User: The target is the flagellar assembly factor FliW from Jeotgalibacillus: MQTKYHGEIELDKISIITFDEGIPGFPNHKSFVLLPIEQDIAFSVLQSTDEPGIAFIIVNPFDFKPDYEVDIPDHVVAALEIERPDQVEIFTILTVHSPFENTTANLQAPVVVNIIKRKAKQLIINDSSYTPKHSIFKPKHLPVQEGK
The starting minibinder is: SAAEAMGMTPEEYEAYLERLFREIEIEQLIKKYMRMIKRYKRDIEEAKEKGGSVWVYRKGEVKHLNAEELIEEAEELIKEYKEKLKEALKELQ

Folding the sequences together gives this model.
């Protein structure tokens, strides 16, 4: 199949992750694969199997916000068939900006993945202390410096 | 220049801005630590009252905690945030 960032790939060697309700803004895209960008780079791609142009860059939030906390509601646990903690991974979707240092993560809507059952859901957090546009790189000073 | 308006060299002005932003950052951390302590205290009271278990992502791990485990972990987190709060208050001096 064709992908946004990885060219053509063989789908039969990659396990599909199912979003039974899709992703907000993409409710009809329920079939995704998780693709690494590079072995020593923390970012991954959640690629639609139905549409090559639909892909999300994701990261484990621990890499940039170690104190990030998410309560996983019982209805999500049931829907994703979660039985053990080691079945679950948490990711946040990035909005990539130019320059890359302006890239943000959506802390209000983490992606919960059962990596064993291959089911996922984007969870909406009710805690207002998290922002949908959290900078993953630390700013130094304002205003922007000339020649830097 | 803003440095000249304040009677500072560029190096002095840069140091002044770093100190100012550091103080703002510390005040934001203090507010956060107090909010987290209050949240965990509420979690303890709810666990004592309702029981049950929770699924939570915390410190990079997904955990499944019964009420006793949740209370124990929340008490440890309160202790940690109280220590962070003490350090932040000392740094503002």
């Amino acid at each position: 199949m064709q992908t946004k960032y990885h060219g053509e790939i063989e789908l039969d060697k990659i396990s599909i992750i199912t979003f039974d309700e899709g992703i907000p803004g993409f409710p009809n895209h329920k079939s995704f694969v998780l693709l690494p960008i590079e072995q020593d780079i923390a970012f991954s791609v959640l690629q639609s199997t139905d549409e090559p142009g639909i892909a999300f860059i994701i990261v484990n939030p621990f890499d940039f916000k170690p104190d990030y906390e998410v309560d996983i509601p019982d209805h999500v646990v049931a829907a994703l068939e979660i039985e053990r903690p080691d079945q679950v991974e948490i990711f946040t979707i990035l909005t990539v900006h130019s320059p890359f240092e302006n890239t943000t993560a959506n802390l209000q809507a983490p992606v919960v993945v059962n990596i064993i059952k291959r089911k996922a859901k984007q969870l909406i957090i009710n805690d207002s202390s998290y922002t949908p546009k959290h900078s993953i790189f630390k700013p130094k000073h304002l205003p922007v410096q000339e020649g830097k | 220049s803003a440095a000249e308006a304040m009677g500072m060299t560029p190096e002095e002005y840069e140091a002044y801005l770093e100190r100012l932003f550091r103080e703002i950052e510390i005040e934001q951390l203090i507010k956060k630590y107090m909010r987290m302590i209050k949240r965990y205290k509420r979690d303890i009271e709810e666990a004592k009252e309702k029981g049950g278990s929770v699924w939570v992502y915390r410190k990079g791990e997904v955990k499944h905690l019964n009420a006793e485990e949740l209370i124990e972990e929340a008490e440890e987190l309160i202790k940690e945030y109280k220590e962070k709060l003490k350090e932040a208050l000392k740094e503002l001096q």
Where do they meet?

Model: The binder's first strand pairs with the target's backbone at Val70 and Ile72, beside a hydrophobic patch, while its second helix faces the target's acidic Asp67, Glu69 and Asp71. All structures and binding changes here are computed predictions, not measurements.

User: What does Y40L+W55F+K59E do? Binder Tyr40 hydrogen-bonds to target Glu69, Trp55 lies against target Val77 and Ile82 through Pro85, and Lys59 grazes target Pro66.

Model: The modelled interaction gets weaker, with no reliable pose. Phenylalanine may cover less of the patch than tryptophan, but the mutations cannot be judged separately.

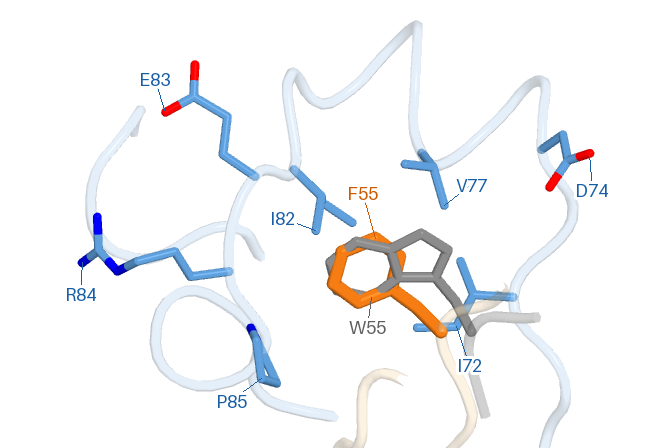
W55F beside target Val77, Ile82 and Pro85, with the old side chain gray, the new one orange and target residues blue. Throughout, dashed lines are the polar contacts of just the one model drawn; the text counts only contacts that most of the models share.

User: And V56T+Y57H? Binder Val56 brushes target Asp71, while Tyr57 hydrogen-bonds to target Asn60 and nestles against Pro61, Tyr68, Val70 and Ile90.

Model: The predicted effect is strongly negative, and the placement becomes uncertain. Smaller, more polar histidine plausibly suits that hydrophobic pocket poorly, though threonine may contribute.

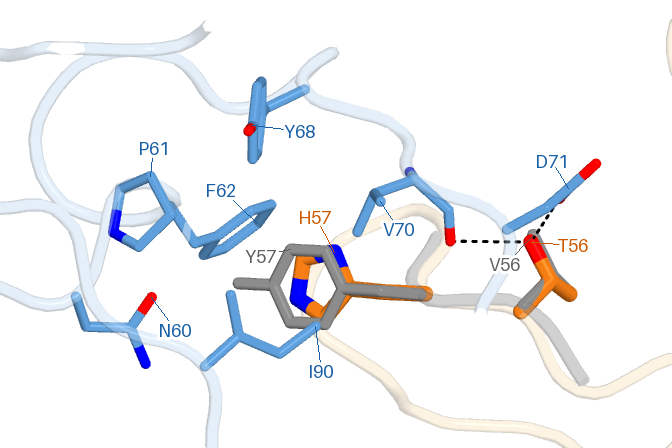
Y57H and V56T with target Asn60, Pro61, Tyr68, Val70 and Ile90.

User: What about E14V+E18H+K63Y? Neither binder glutamate has a steady contact, and Lys63 only skims target Pro85.

Model: Predicted binding weakens, and no dependable pose emerges. Such sparse original contacts don't explain why.

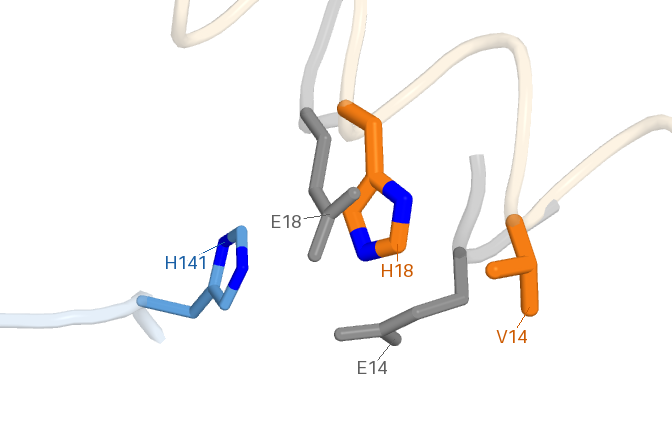
E14V and E18H near target His141, laid onto the baseline's pose.

User: In E18L+R39Q, binder Glu18 has no regular partner, while Arg39 forms salt bridges with target Glu69 and Asp71. What happens?

Model: The predicted effect is negative, leaving the pose unresolved. Neutral glutamine cannot form salt bridges, a likely cost, although position 18 changes too.

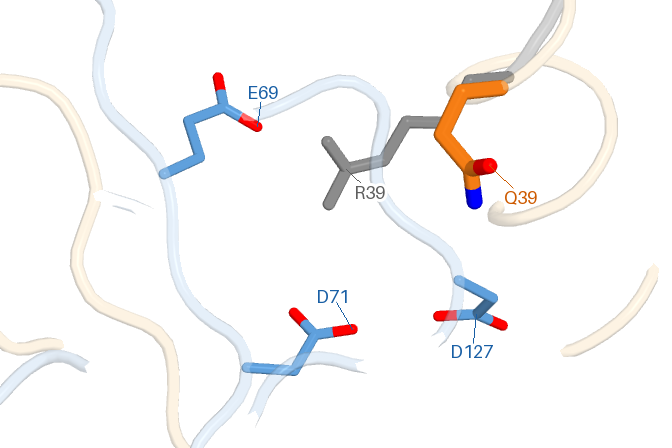
R39Q with target Glu69, Asp71 and Asp127.

User: How does E14R+Y40I+K59M fare? Binder Glu14 has no lasting contact, Tyr40 bonds to target Glu69, and Lys59 grazes target Phe62, Pro66 and Tyr68.

Model: The modelled interaction is about the same, so the baseline stays. Ile40 loses contact, Met59 still only grazes, and the pose shifts. New salt bridges, from binder Arg35 to target Asp67 and binder Arg39 to target Asp127, may offset those lost by binder Lys32 and Arg58.

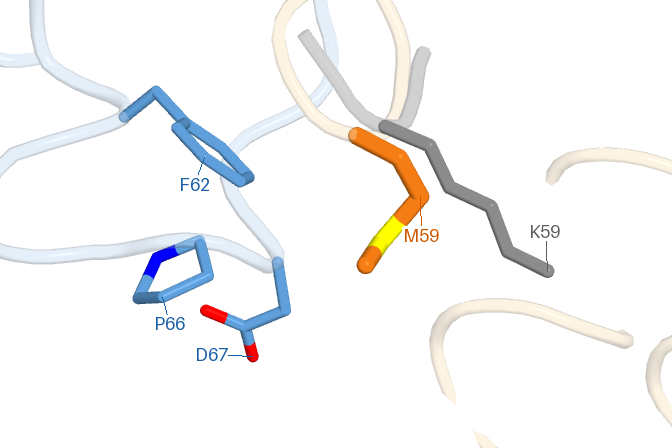
K59M near target Phe62, Pro66 and Asp67.

User: And F21Y+Y57H+V62F? Binder Phe21 rests on target His141, Tyr57 occupies its pocket, and Val62 touches target Ile72, Pro85 and Val88.

Model: Predicted binding drops sharply, without a trustworthy pose. Histidine at 57 is again a suspect, and bulky Phe62 might crowd the patch.

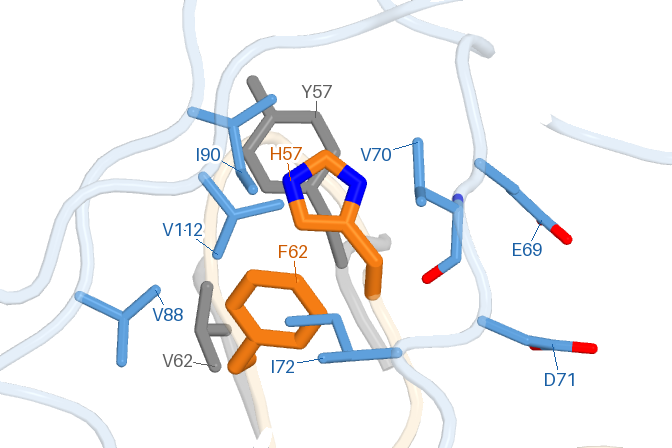
Y57H and V62F laid onto the baseline's pose, near target Val70, Ile72, Val88 and Ile90.

User: What about M36R+V56I? Binder Met36 just reaches target Glu69, and Val56 brushes target Val70 and Asp71.

Model: The modelled interaction gets stronger, making this the baseline. Arg36 forms a salt bridge with target Glu69 and hydrogen-bonds to the Asp67 backbone. Ile56 presses against target Asp71, though binder Tyr57 loses its packing on Val70. A long cation suits this acidic stretch, but either mutation could be responsible.

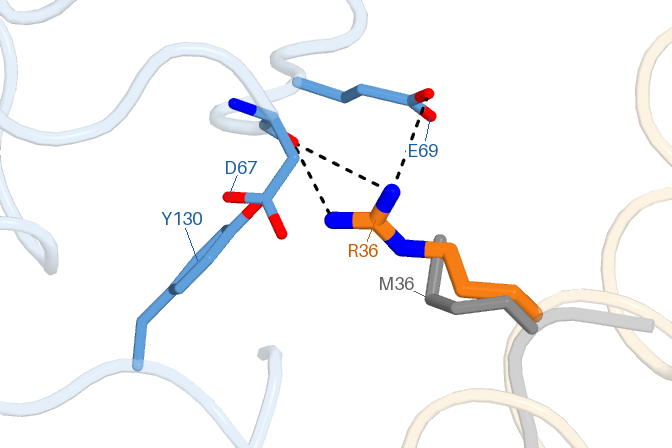
M36R with target Asp67, Glu69 and Tyr130.

User: What does Q28K+R36H+Y57R do? Binder Gln28 skims the target's tail around Val144, Arg36 holds target Asp67 and Glu69, and Tyr57 sits by target Pro61 and Ile90.

Model: The predicted effect is strongly negative, with no convincing placement. Arg57 would put charge in a hydrophobic pocket, and short, mostly neutral His36 probably cannot keep the salt bridge.

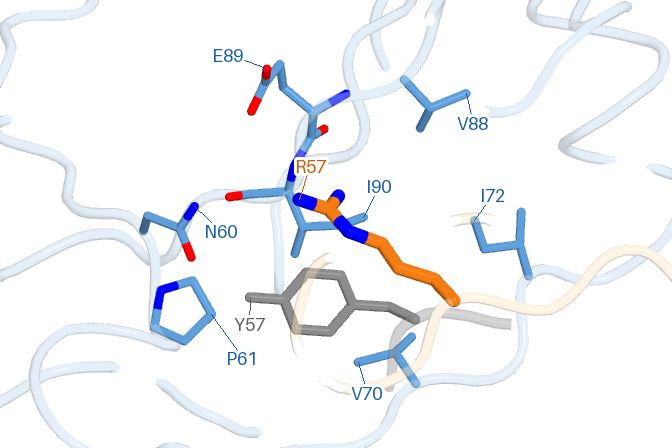
Y57R laid onto the baseline's pose, near target Asn60, Pro61, Val70 and Ile90.

User: And R39Y+Y57F+R58H? Binder Arg39 pairs with target Glu69 and Asp71, Tyr57 bonds to target Asn60, and Arg58 pairs with target Glu69.

Model: The modelled interaction gets much weaker, and the pose is uncertain. Phe57 lacks tyrosine's hydroxyl, but two positive charges also disappear, so the hydroxyl's own worth is unclear.

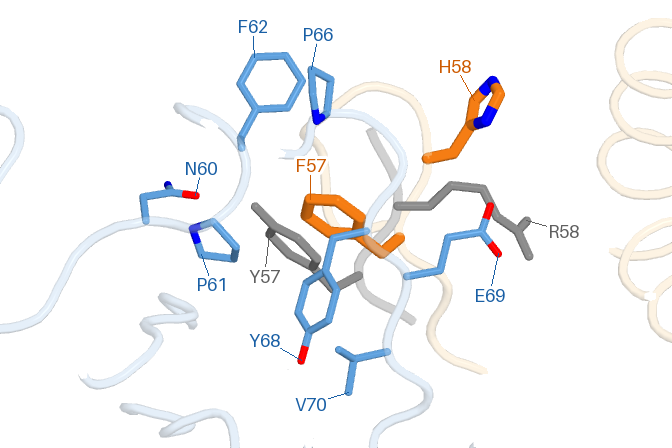
Y57F and R58H laid onto the baseline's pose, near target Asn60, Tyr68 and Glu69.

User: How about F21Y+E27R+K82E? Binder Phe21 now leans on target Pro143, while Glu27 and Lys82 have no steady partners.

Model: The predicted effect is positive, and all three mutations join the baseline. Tyr21 lies against target His141 and Pro143 and hydrogen-bonds to the His141 backbone. That bond may help, although Arg27 and Glu82, still out of contact, could act indirectly.

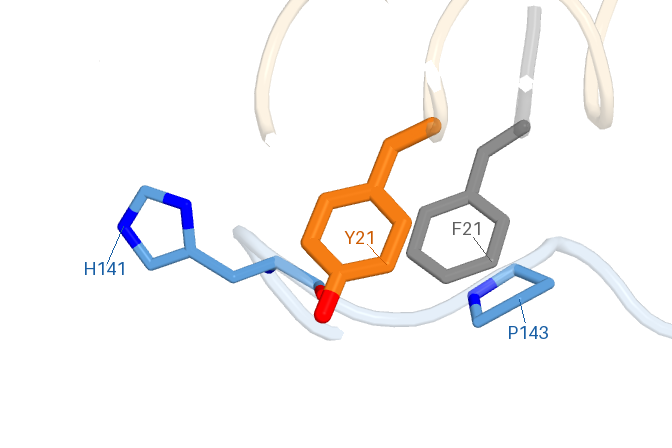
F21Y with target His141 and Pro143.

User: What of R36I+Y40V+Y57R? Binder Arg36 and Tyr40 both engage target Glu69, and Tyr57 fills the pocket by target Ile90.

Model: Binding is predicted to be far weaker, and no pose is reliable. Isoleucine and valine cannot make the polar bonds to Glu69, and arginine again seems ill suited to the pocket.

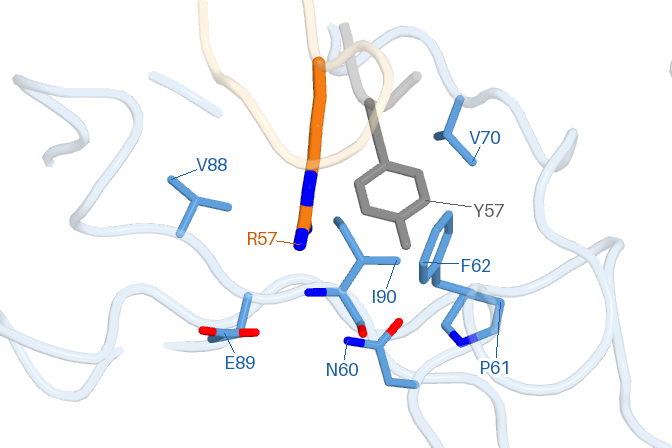
Y57R laid onto the baseline's pose, near target Pro61, Phe62, Val88 and Ile90.

User: And A2P+N66T, where neither binder Ala2 nor Asn66 steadily touches the target?

Model: The predicted effect is neutral, so neither is kept. Both new residues remain outside the interface, which probably explains it.

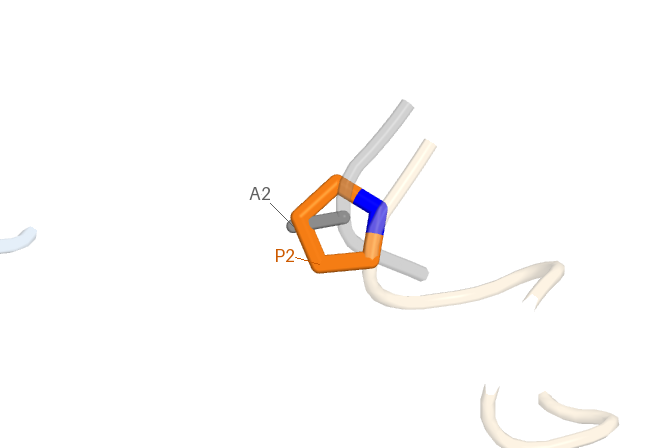
A2P, with no target residue close enough to draw.

User: What does E25D+Q28E+A74L do? Binder Glu25 lies against target Val144, Gln28 bonds to that residue's backbone and touches target Glu146, and Ala74 has no partner.

Model: The modelled interaction hardly changes, and the baseline stands. Asp25 hydrogen-bonds to target His141, Glu28 loses contact, and Leu74 makes none. Contacts with the target's tail appear interchangeable here.

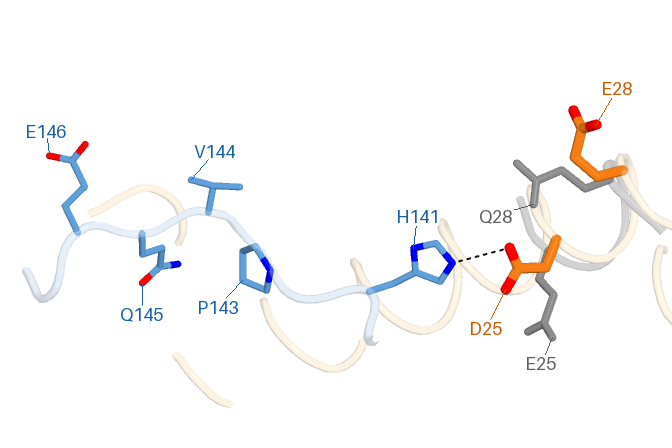
Q28E and E25D beside the target's tail, including His141, Val144 and Glu146.

User: And R39K+E61Q+A74N? Binder Arg39 now pairs with target Glu69 alone, while Glu61 and Ala74 lack steady contacts.

Model: The modelled interaction strengthens, and this variant becomes the baseline. Lys39 pairs with target Asp71, binder Arg35 meets target Ser129, and binder Tyr57 packs against Val70. Lysine may spread the positive charge better, since binder Arg36 already serves Glu69. Gln61 and Asn74 make no steady contact, but removing a negative charge could also help near this acidic surface.

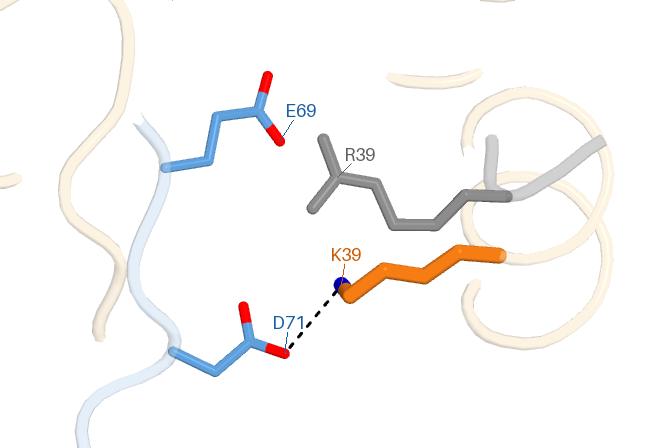
R39K with target Glu69 and Asp71.

User: What about A2P+N66T+Y81L? Of these binder residues, only Tyr81 reaches the target, grazing Asp67.

Model: Predicted binding stays level, and nothing is carried forward. Leu81 loses that faint contact, which apparently matters little.

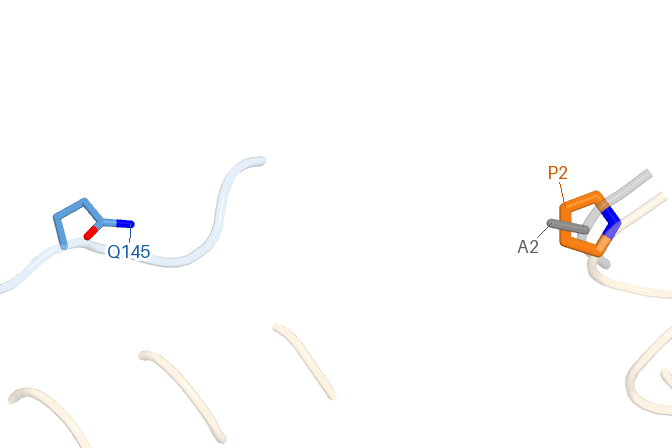
A2P near target Gln145.

User: And M34K+Y81L+K90E? Binder Met34 and Lys90 have no regular partners, and Tyr81 brushes target Asp67.

Model: Again the predicted effect is neutral, leaving the baseline unchanged. None of the new side chains holds a contact, consistent with their lying outside the site.

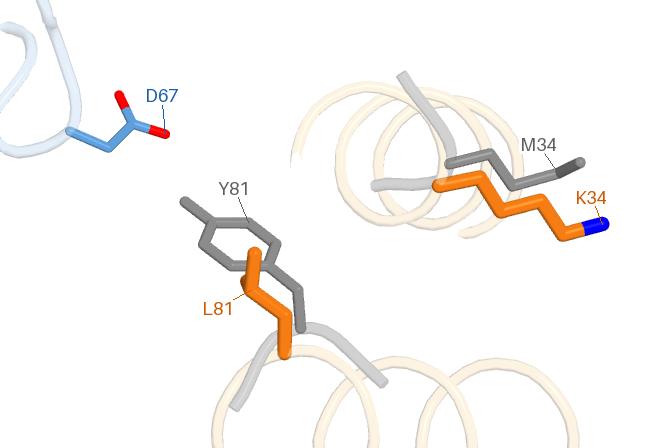
Y81L and M34K with target Asp67.

User: Which design is best overall?

Model: It carries F21Y+E27R+M36R+R39K+V56I+E61Q+A74N+K82E, with a confidently modelled interface and predicted binding far stronger than at the start. Its sequence is: SAAEAMGMTPEEYEAYLERLYREIEIRQLIKKYMRRIKKYKRDIEEAKEKGGSVWIYRKGQVKHLNAEELIEENEELIKEYEEKLKEALKELQ

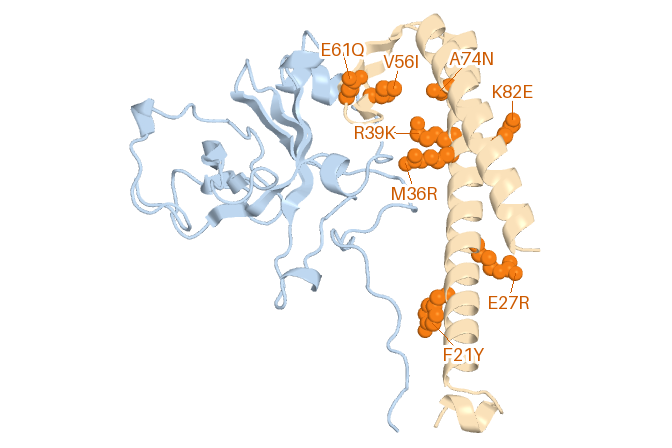
The whole final complex, with the target pale blue, the binder pale orange and side chains that differ from the start as orange spheres.

User: So what does this target want from a binder?

Model: The predictions favor a strand paired with target Val70 and Ile72, carrying large aromatics. Binder Trp55 covers the patch around target Val77 and Pro85, while Tyr57 fills the neighboring pocket and bonds to target Asn60. Every large predicted loss includes replacing Tyr57, though always alongside other mutations. Branched hydrophobic residues at binder 56 and 62 complete the packing.

They also favor positive side chains facing target Asp67, Glu69 and Asp71: binder Lys32, Arg36, Lys39 and Arg58. Binder Tyr40 adds a hydrogen bond, but one variant does without it. Tyr21 arrives with a predicted gain, yet its tail contacts do not persist in the final model.

The predictions argue against shrinking the aromatics at 55 and 57, putting charge in the Tyr57 pocket, or removing the positive charges at 36, 39 and 58.